Student: The target is an archaeal HEPN domain-containing protein, with this sequence: MEQARVWVDEAKETLEAGAYRSGLMAVYMGYFHAARAVLFRDGLREKSHICIELYLEDYVRRGRLEEEWTLLFHRLRSARHIDQYSFGAPPTEDEVEYAIGHAEVFINRIERLLRETEDERK

The starting nanobody is: QVQLQESGGGLVQPGGSLRLSCTASESFLYIFIMGWYRQISGKERELVARIEIIFGLTDYSDSVKGRFTITRDNTKNTVYLQMNSLKRGDTAVYYCNAILLTDEGVEYIWGQGTQVTVSS

Tutor: All the structures and binding effects here are computed, and none has been measured.

Student: Numbering each chain sequentially, what does p.Asp103Glu do in the binder's CDR3?

Tutor: Predicted binding is unchanged. Both acidic side chains rest against target Asn108 and hydrogen-bond to it. The longer Glu103 adds a backbone hydrogen bond with target Arg112, to no evident benefit, so the starting design remains the baseline.

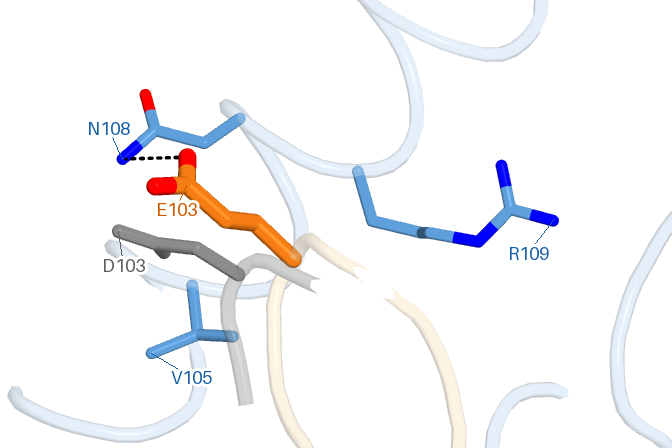
The p.Asp103Glu swap near target Val105, Asn108 and Arg109, with the old side chain gray, the new one orange and target residues blue. These views use one predicted model apiece and draw its polar contacts as dashes; the text counts only contacts that most of the models share.

Student: What about p.Val106Ala, in the same loop?

Tutor: Predicted affinity stays about level. Valine touches target Glu66 and Glu68, while the smaller alanine reaches only Glu66. Binder Ile54 also loses touch with target Glu95, and binder Asp103 loses its hydrogen bond to target Asn108. This design seems to tolerate those losses, but the swap is not kept.

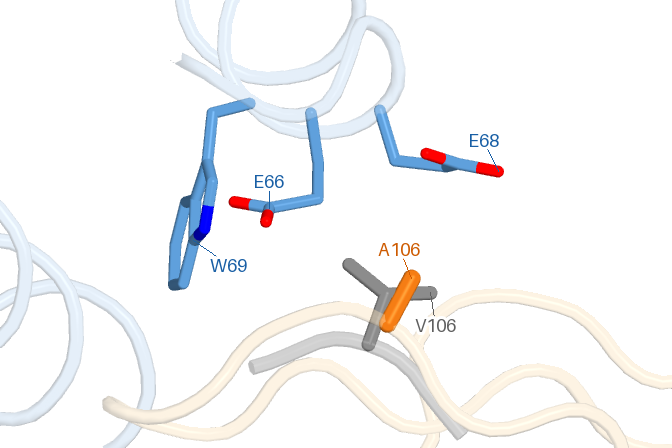
The p.Val106Ala swap with target Glu66, Glu68 and Trp69.

Student: And p.Gly105Asn, next door?

Tutor: It makes no appreciable difference to predicted binding. Glycine and asparagine alike only graze target Glu66 and Arg112, so the added amide finds no steady partner. Binder Asp103 again loses its hydrogen bond, and the baseline stands.

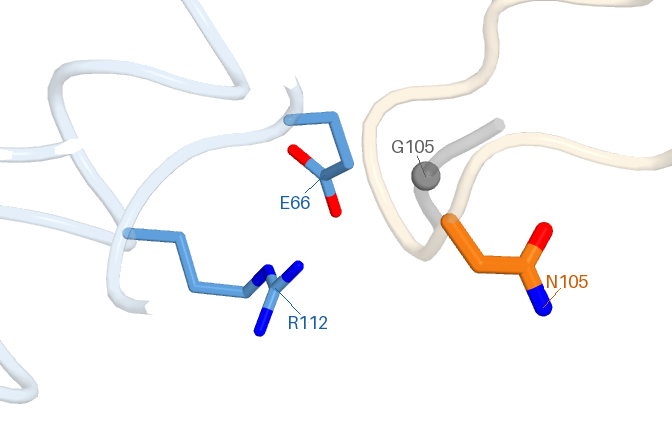
The p.Gly105Asn swap beside target Glu66 and Arg112.

Student: What happens with p.Phe28Leu in CDR1?

Tutor: The binder is predicted to bind more tightly, and this becomes the baseline. Phe28 lies against target Tyr98, whereas Leu28 has no lasting contact with the target. Binder Tyr30 also leaves target Val105, and binder Ile54 leaves target Ala99 and His102. Lost contacts don't explain a gain, though removing the ring may let the loops settle differently.

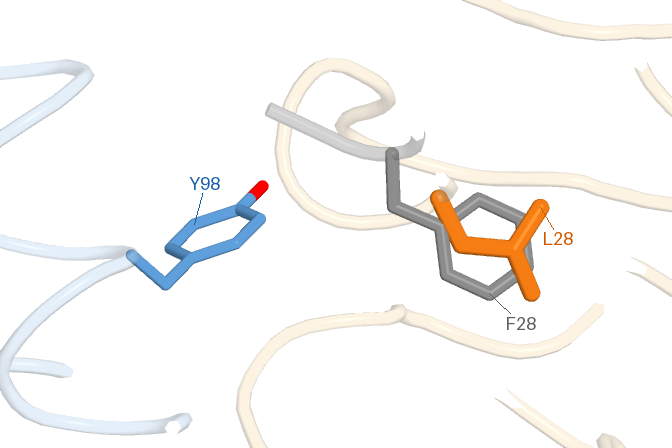
The p.Phe28Leu swap near target Tyr98.

Student: How does p.Val106Ala fare with Leu28 in place?

Tutor: This time predicted affinity is lower, so valine stays. In this baseline Val106 touches target Trp69 as well as Glu66 and Glu68, and alanine again keeps only Glu66. Shortening the side chain now gives up a nonpolar contact with tryptophan, which may be why the same swap has a different outcome.

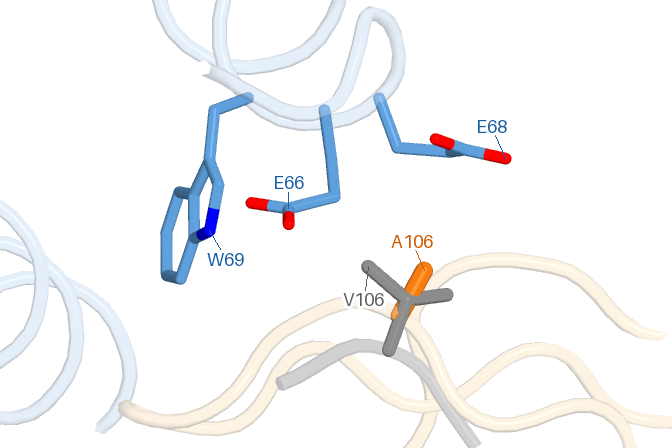
The p.Val106Ala swap in the Leu28 design, with target Glu66, Glu68 and Trp69.

Student: What does p.Phe32His do in CDR1?

Tutor: Predicted binding is sharply reduced. Phe32 nestles against target Glu68, Leu71 and Leu72, and histidine retains only Leu72. A smaller, more polar ring is probably a poor match for those greasy leucines. Phe32 is retained.

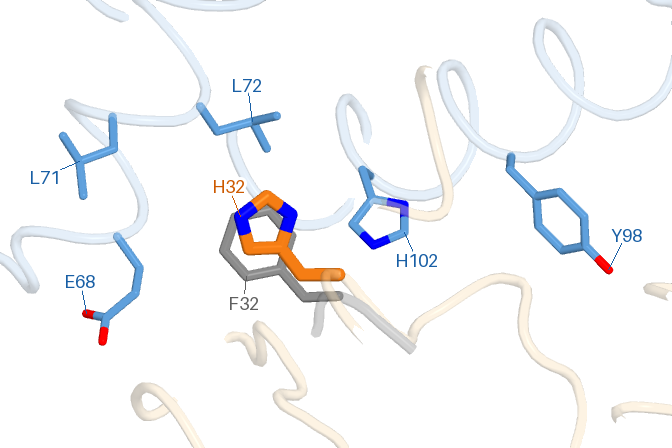
The p.Phe32His swap among target Glu68, Leu71, Leu72, Tyr98 and His102.

Student: And p.Phe55Trp in CDR2?

Tutor: Predicted affinity is much the same. Phe55 sits against target Arg75 and Leu76, and tryptophan keeps both while extending to Leu72 and Tyr98. There seems to be room for a larger ring, but the wider contact brings no advantage, so the baseline holds.

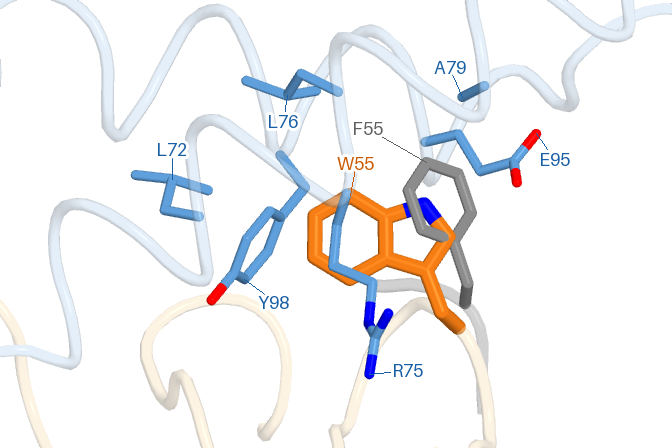
The p.Phe55Trp swap with target Leu72, Arg75, Leu76 and Tyr98.

Student: What comes of p.Leu57Pro, also in CDR2?

Tutor: Predicted binding is improved, and Pro57 joins Leu28 in the baseline. Leucine leans on target Arg75, which proline merely brushes, so direct contact doesn't account for the gain. Proline restricts the backbone and might hold CDR2 in a useful shape, but that is an inference.

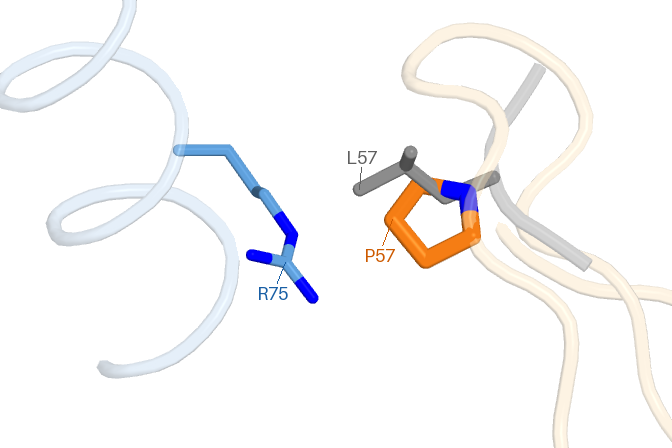
The p.Leu57Pro swap beside target Arg75.

Student: How about p.Leu101Ile in CDR3?

Tutor: That variant is predicted to bind more weakly and is set aside. Leu101 fits against target Glu68, Trp69 and Leu72. Isoleucine keeps Trp69 but trades the others for contact and a backbone hydrogen bond with target His102, while binder Asp103 loses its bond to target Asn108. The two side chains are equal in size, so branching closer to the backbone probably spoils the fit.

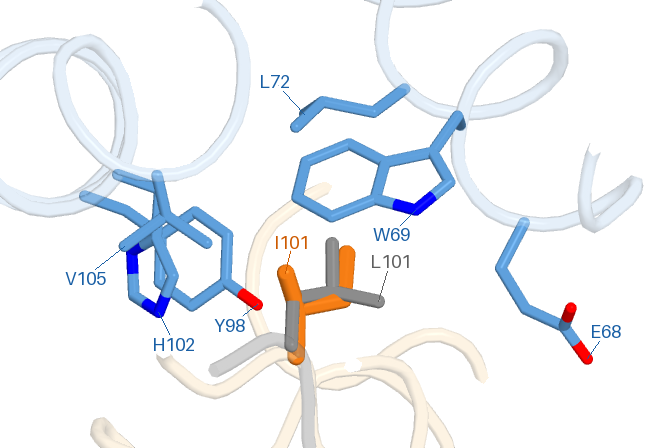
The p.Leu101Ile swap with target Glu68, Trp69, Leu72 and His102.

Student: What is the effect of p.Phe55Tyr?

Tutor: It lowers predicted affinity, so Phe55 stays. In the current baseline, phenylalanine touches target Leu72, Arg75, Leu76 and Glu95. Tyrosine holds Arg75 and Leu76 but exchanges the rest for Ala79. Binder Phe32 also loses a contact it now has with target Tyr98, while binder Leu101 picks up target His102. Since tryptophan is tolerated in the earlier baseline, the hydroxyl is a likelier culprit than bulk alone.

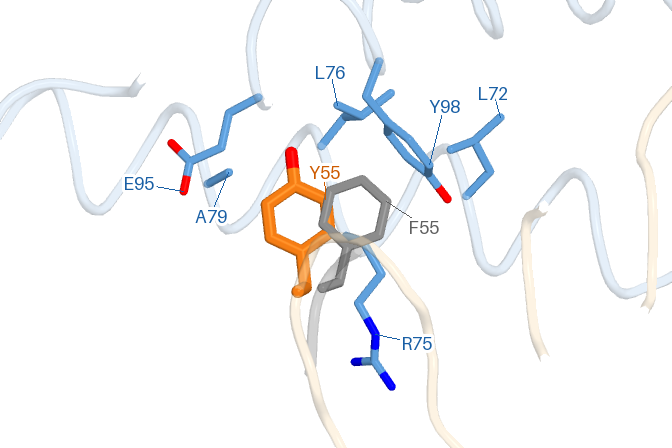
The p.Phe55Tyr swap with target Leu72, Arg75, Leu76, Ala79 and Glu95.

Student: And p.Tyr108Asp in the binder's CDR3?

Tutor: No real change in binding is predicted. Tyr108 hydrogen-bonds to target Glu68, whereas aspartate makes no steady contact. That bond appears to be worth little, perhaps because water can satisfy the glutamate instead. The baseline is unaltered.

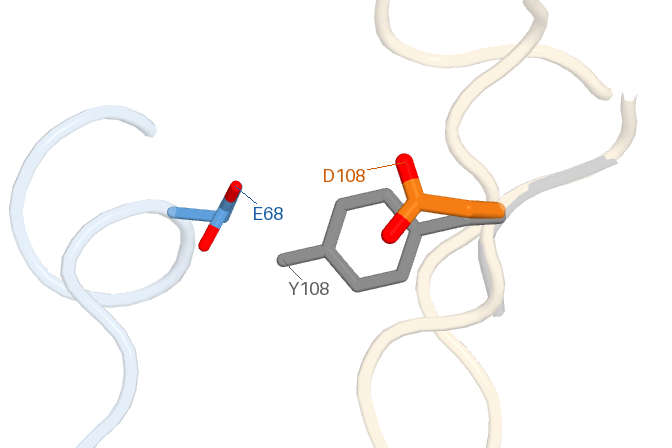
The p.Tyr108Asp swap near target Glu68.

Student: Where does p.Glu52Asp in CDR2 lead?

Tutor: To reduced predicted binding, so Glu52 remains. Both acids form a salt bridge with target Arg75, but the shorter aspartate lies against that arginine and no longer reaches target Leu71. Binder Phe32 loses target Tyr98 and binder Phe55 loses target Glu95, although binder Leu101 gains target His102. Making the bridge with a shorter arm may pull the neighbors out of position.

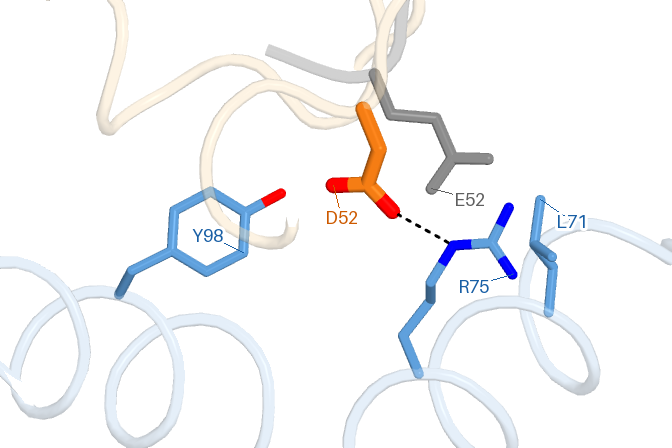
The p.Glu52Asp swap with target Leu71, Arg75 and Tyr98.

Student: What does p.Val106Tyr give?

Tutor: Predicted affinity is far lower, and the swap is dropped. Valine tucks against target Glu66, Glu68 and Trp69. With tyrosine, the complex cannot be modelled reliably, so its contacts are unknown. The large ring may simply not fit.

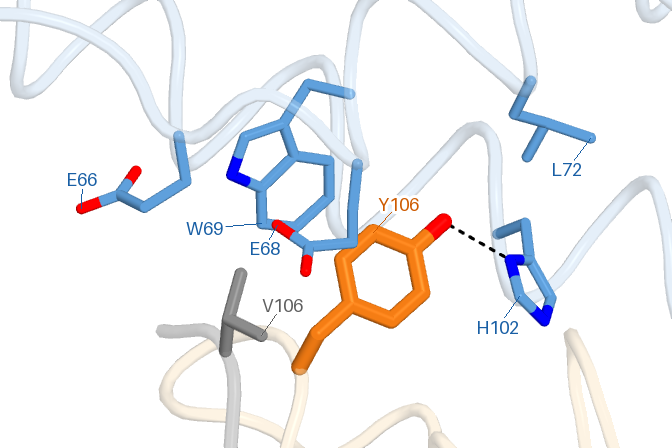
The p.Val106Tyr swap near target Glu66, Glu68 and Trp69.

Student: And p.Ile33Val in CDR1?

Tutor: The design is predicted to bind more weakly, so Ile33 stays. Isoleucine only skims target Leu71, and valine has no consistent contact. So small a difference hardly explains the result, though the extra carbon might help support the loop carrying binder Phe32.

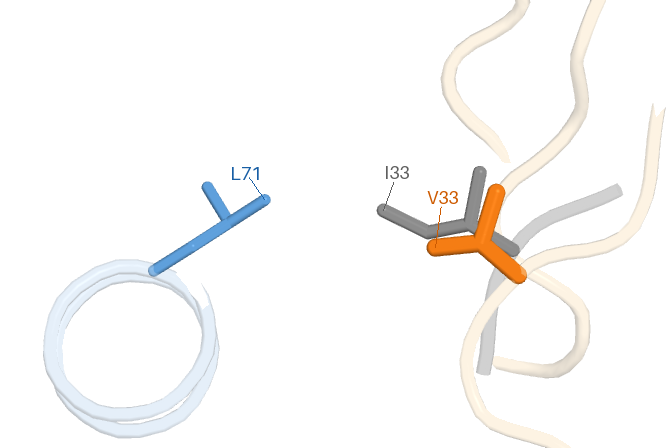
The p.Ile33Val swap near target Leu71.

Student: What about p.Leu29Arg in that loop?

Tutor: Predicted binding is essentially unchanged. Leu29 rests against target Asp94, while arginine forms a salt bridge with target Glu97 instead. Opposite charges attract, but the cost of shedding their water may cancel the benefit. The baseline keeps leucine.

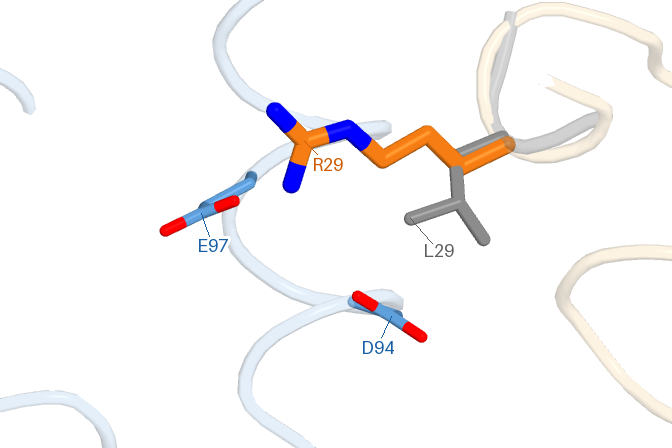
The p.Leu29Arg swap with target Asp94 and Glu97.

Student: How does p.Phe32Trp turn out?

Tutor: It is predicted to bind much more weakly and is not adopted. Phe32 sits among target Glu68, Leu71, Leu72 and Tyr98, but tryptophan yields no trustworthy arrangement of the complex. Taken with the histidine result, this suggests a snug site that needs a nonpolar ring of phenylalanine's size.

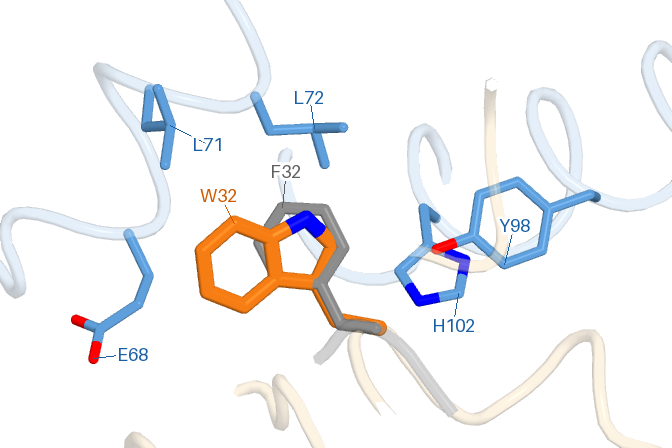
The p.Phe32Trp swap among target Glu68, Leu71, Leu72, Tyr98 and His102.

Student: Which design is best overall?

Tutor: The baseline carrying p.Phe28Leu and p.Leu57Pro. Its predicted affinity is much higher than the starting design's, although confidence in the modelled interface is only moderate. Its sequence is: QVQLQESGGGLVQPGGSLRLSCTASESLLYIFIMGWYRQISGKERELVARIEIIFGPTDYSDSVKGRFTITRDNTKNTVYLQMNSLKRGDTAVYYCNAILLTDEGVEYIWGQGTQVTVSS

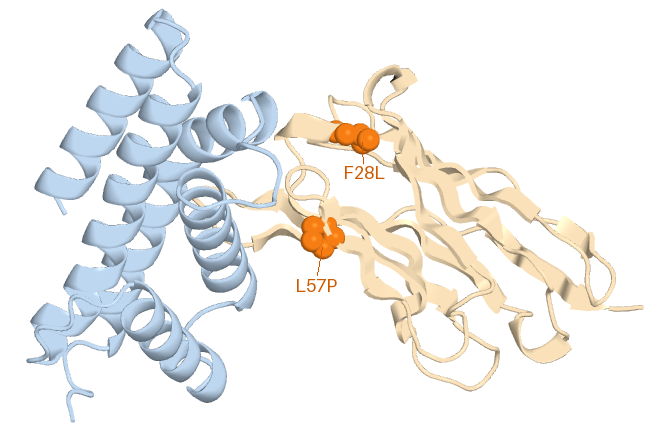
The final complex, with the target pale blue, the binder pale orange and the side chains that differ from the start as orange spheres.

Student: So what does this target want from a binder?

Tutor: The predictions favor closely fitted nonpolar side chains against its mostly helical surface. On the binder, that means Phe32 against target Leu71, Leu72 and Tyr98, with Leu101 and the compact Val106 at target Glu68 and Trp69. Binder position 55 suits phenylalanine, or possibly tryptophan, beside target Arg75 and Leu76. Binder position 52 suits glutamate, long enough to pair with target Arg75 while reaching Leu71. Binder Ile54 also lies against target Asp94, Glu95 and Tyr98, but no step tests it.

Residues with little direct contact matter too, with the predictions preferring Leu28, Ile33 and Pro57 in the binder. Polar swaps at binder positions 29, 103, 105 and 108 make little difference. They argue against histidine or tryptophan at 32, tyrosine at 55, aspartate at 52, isoleucine at 101, valine at 33, and alanine or especially tyrosine at 106. For this target, fit appears to matter more than adding contacts.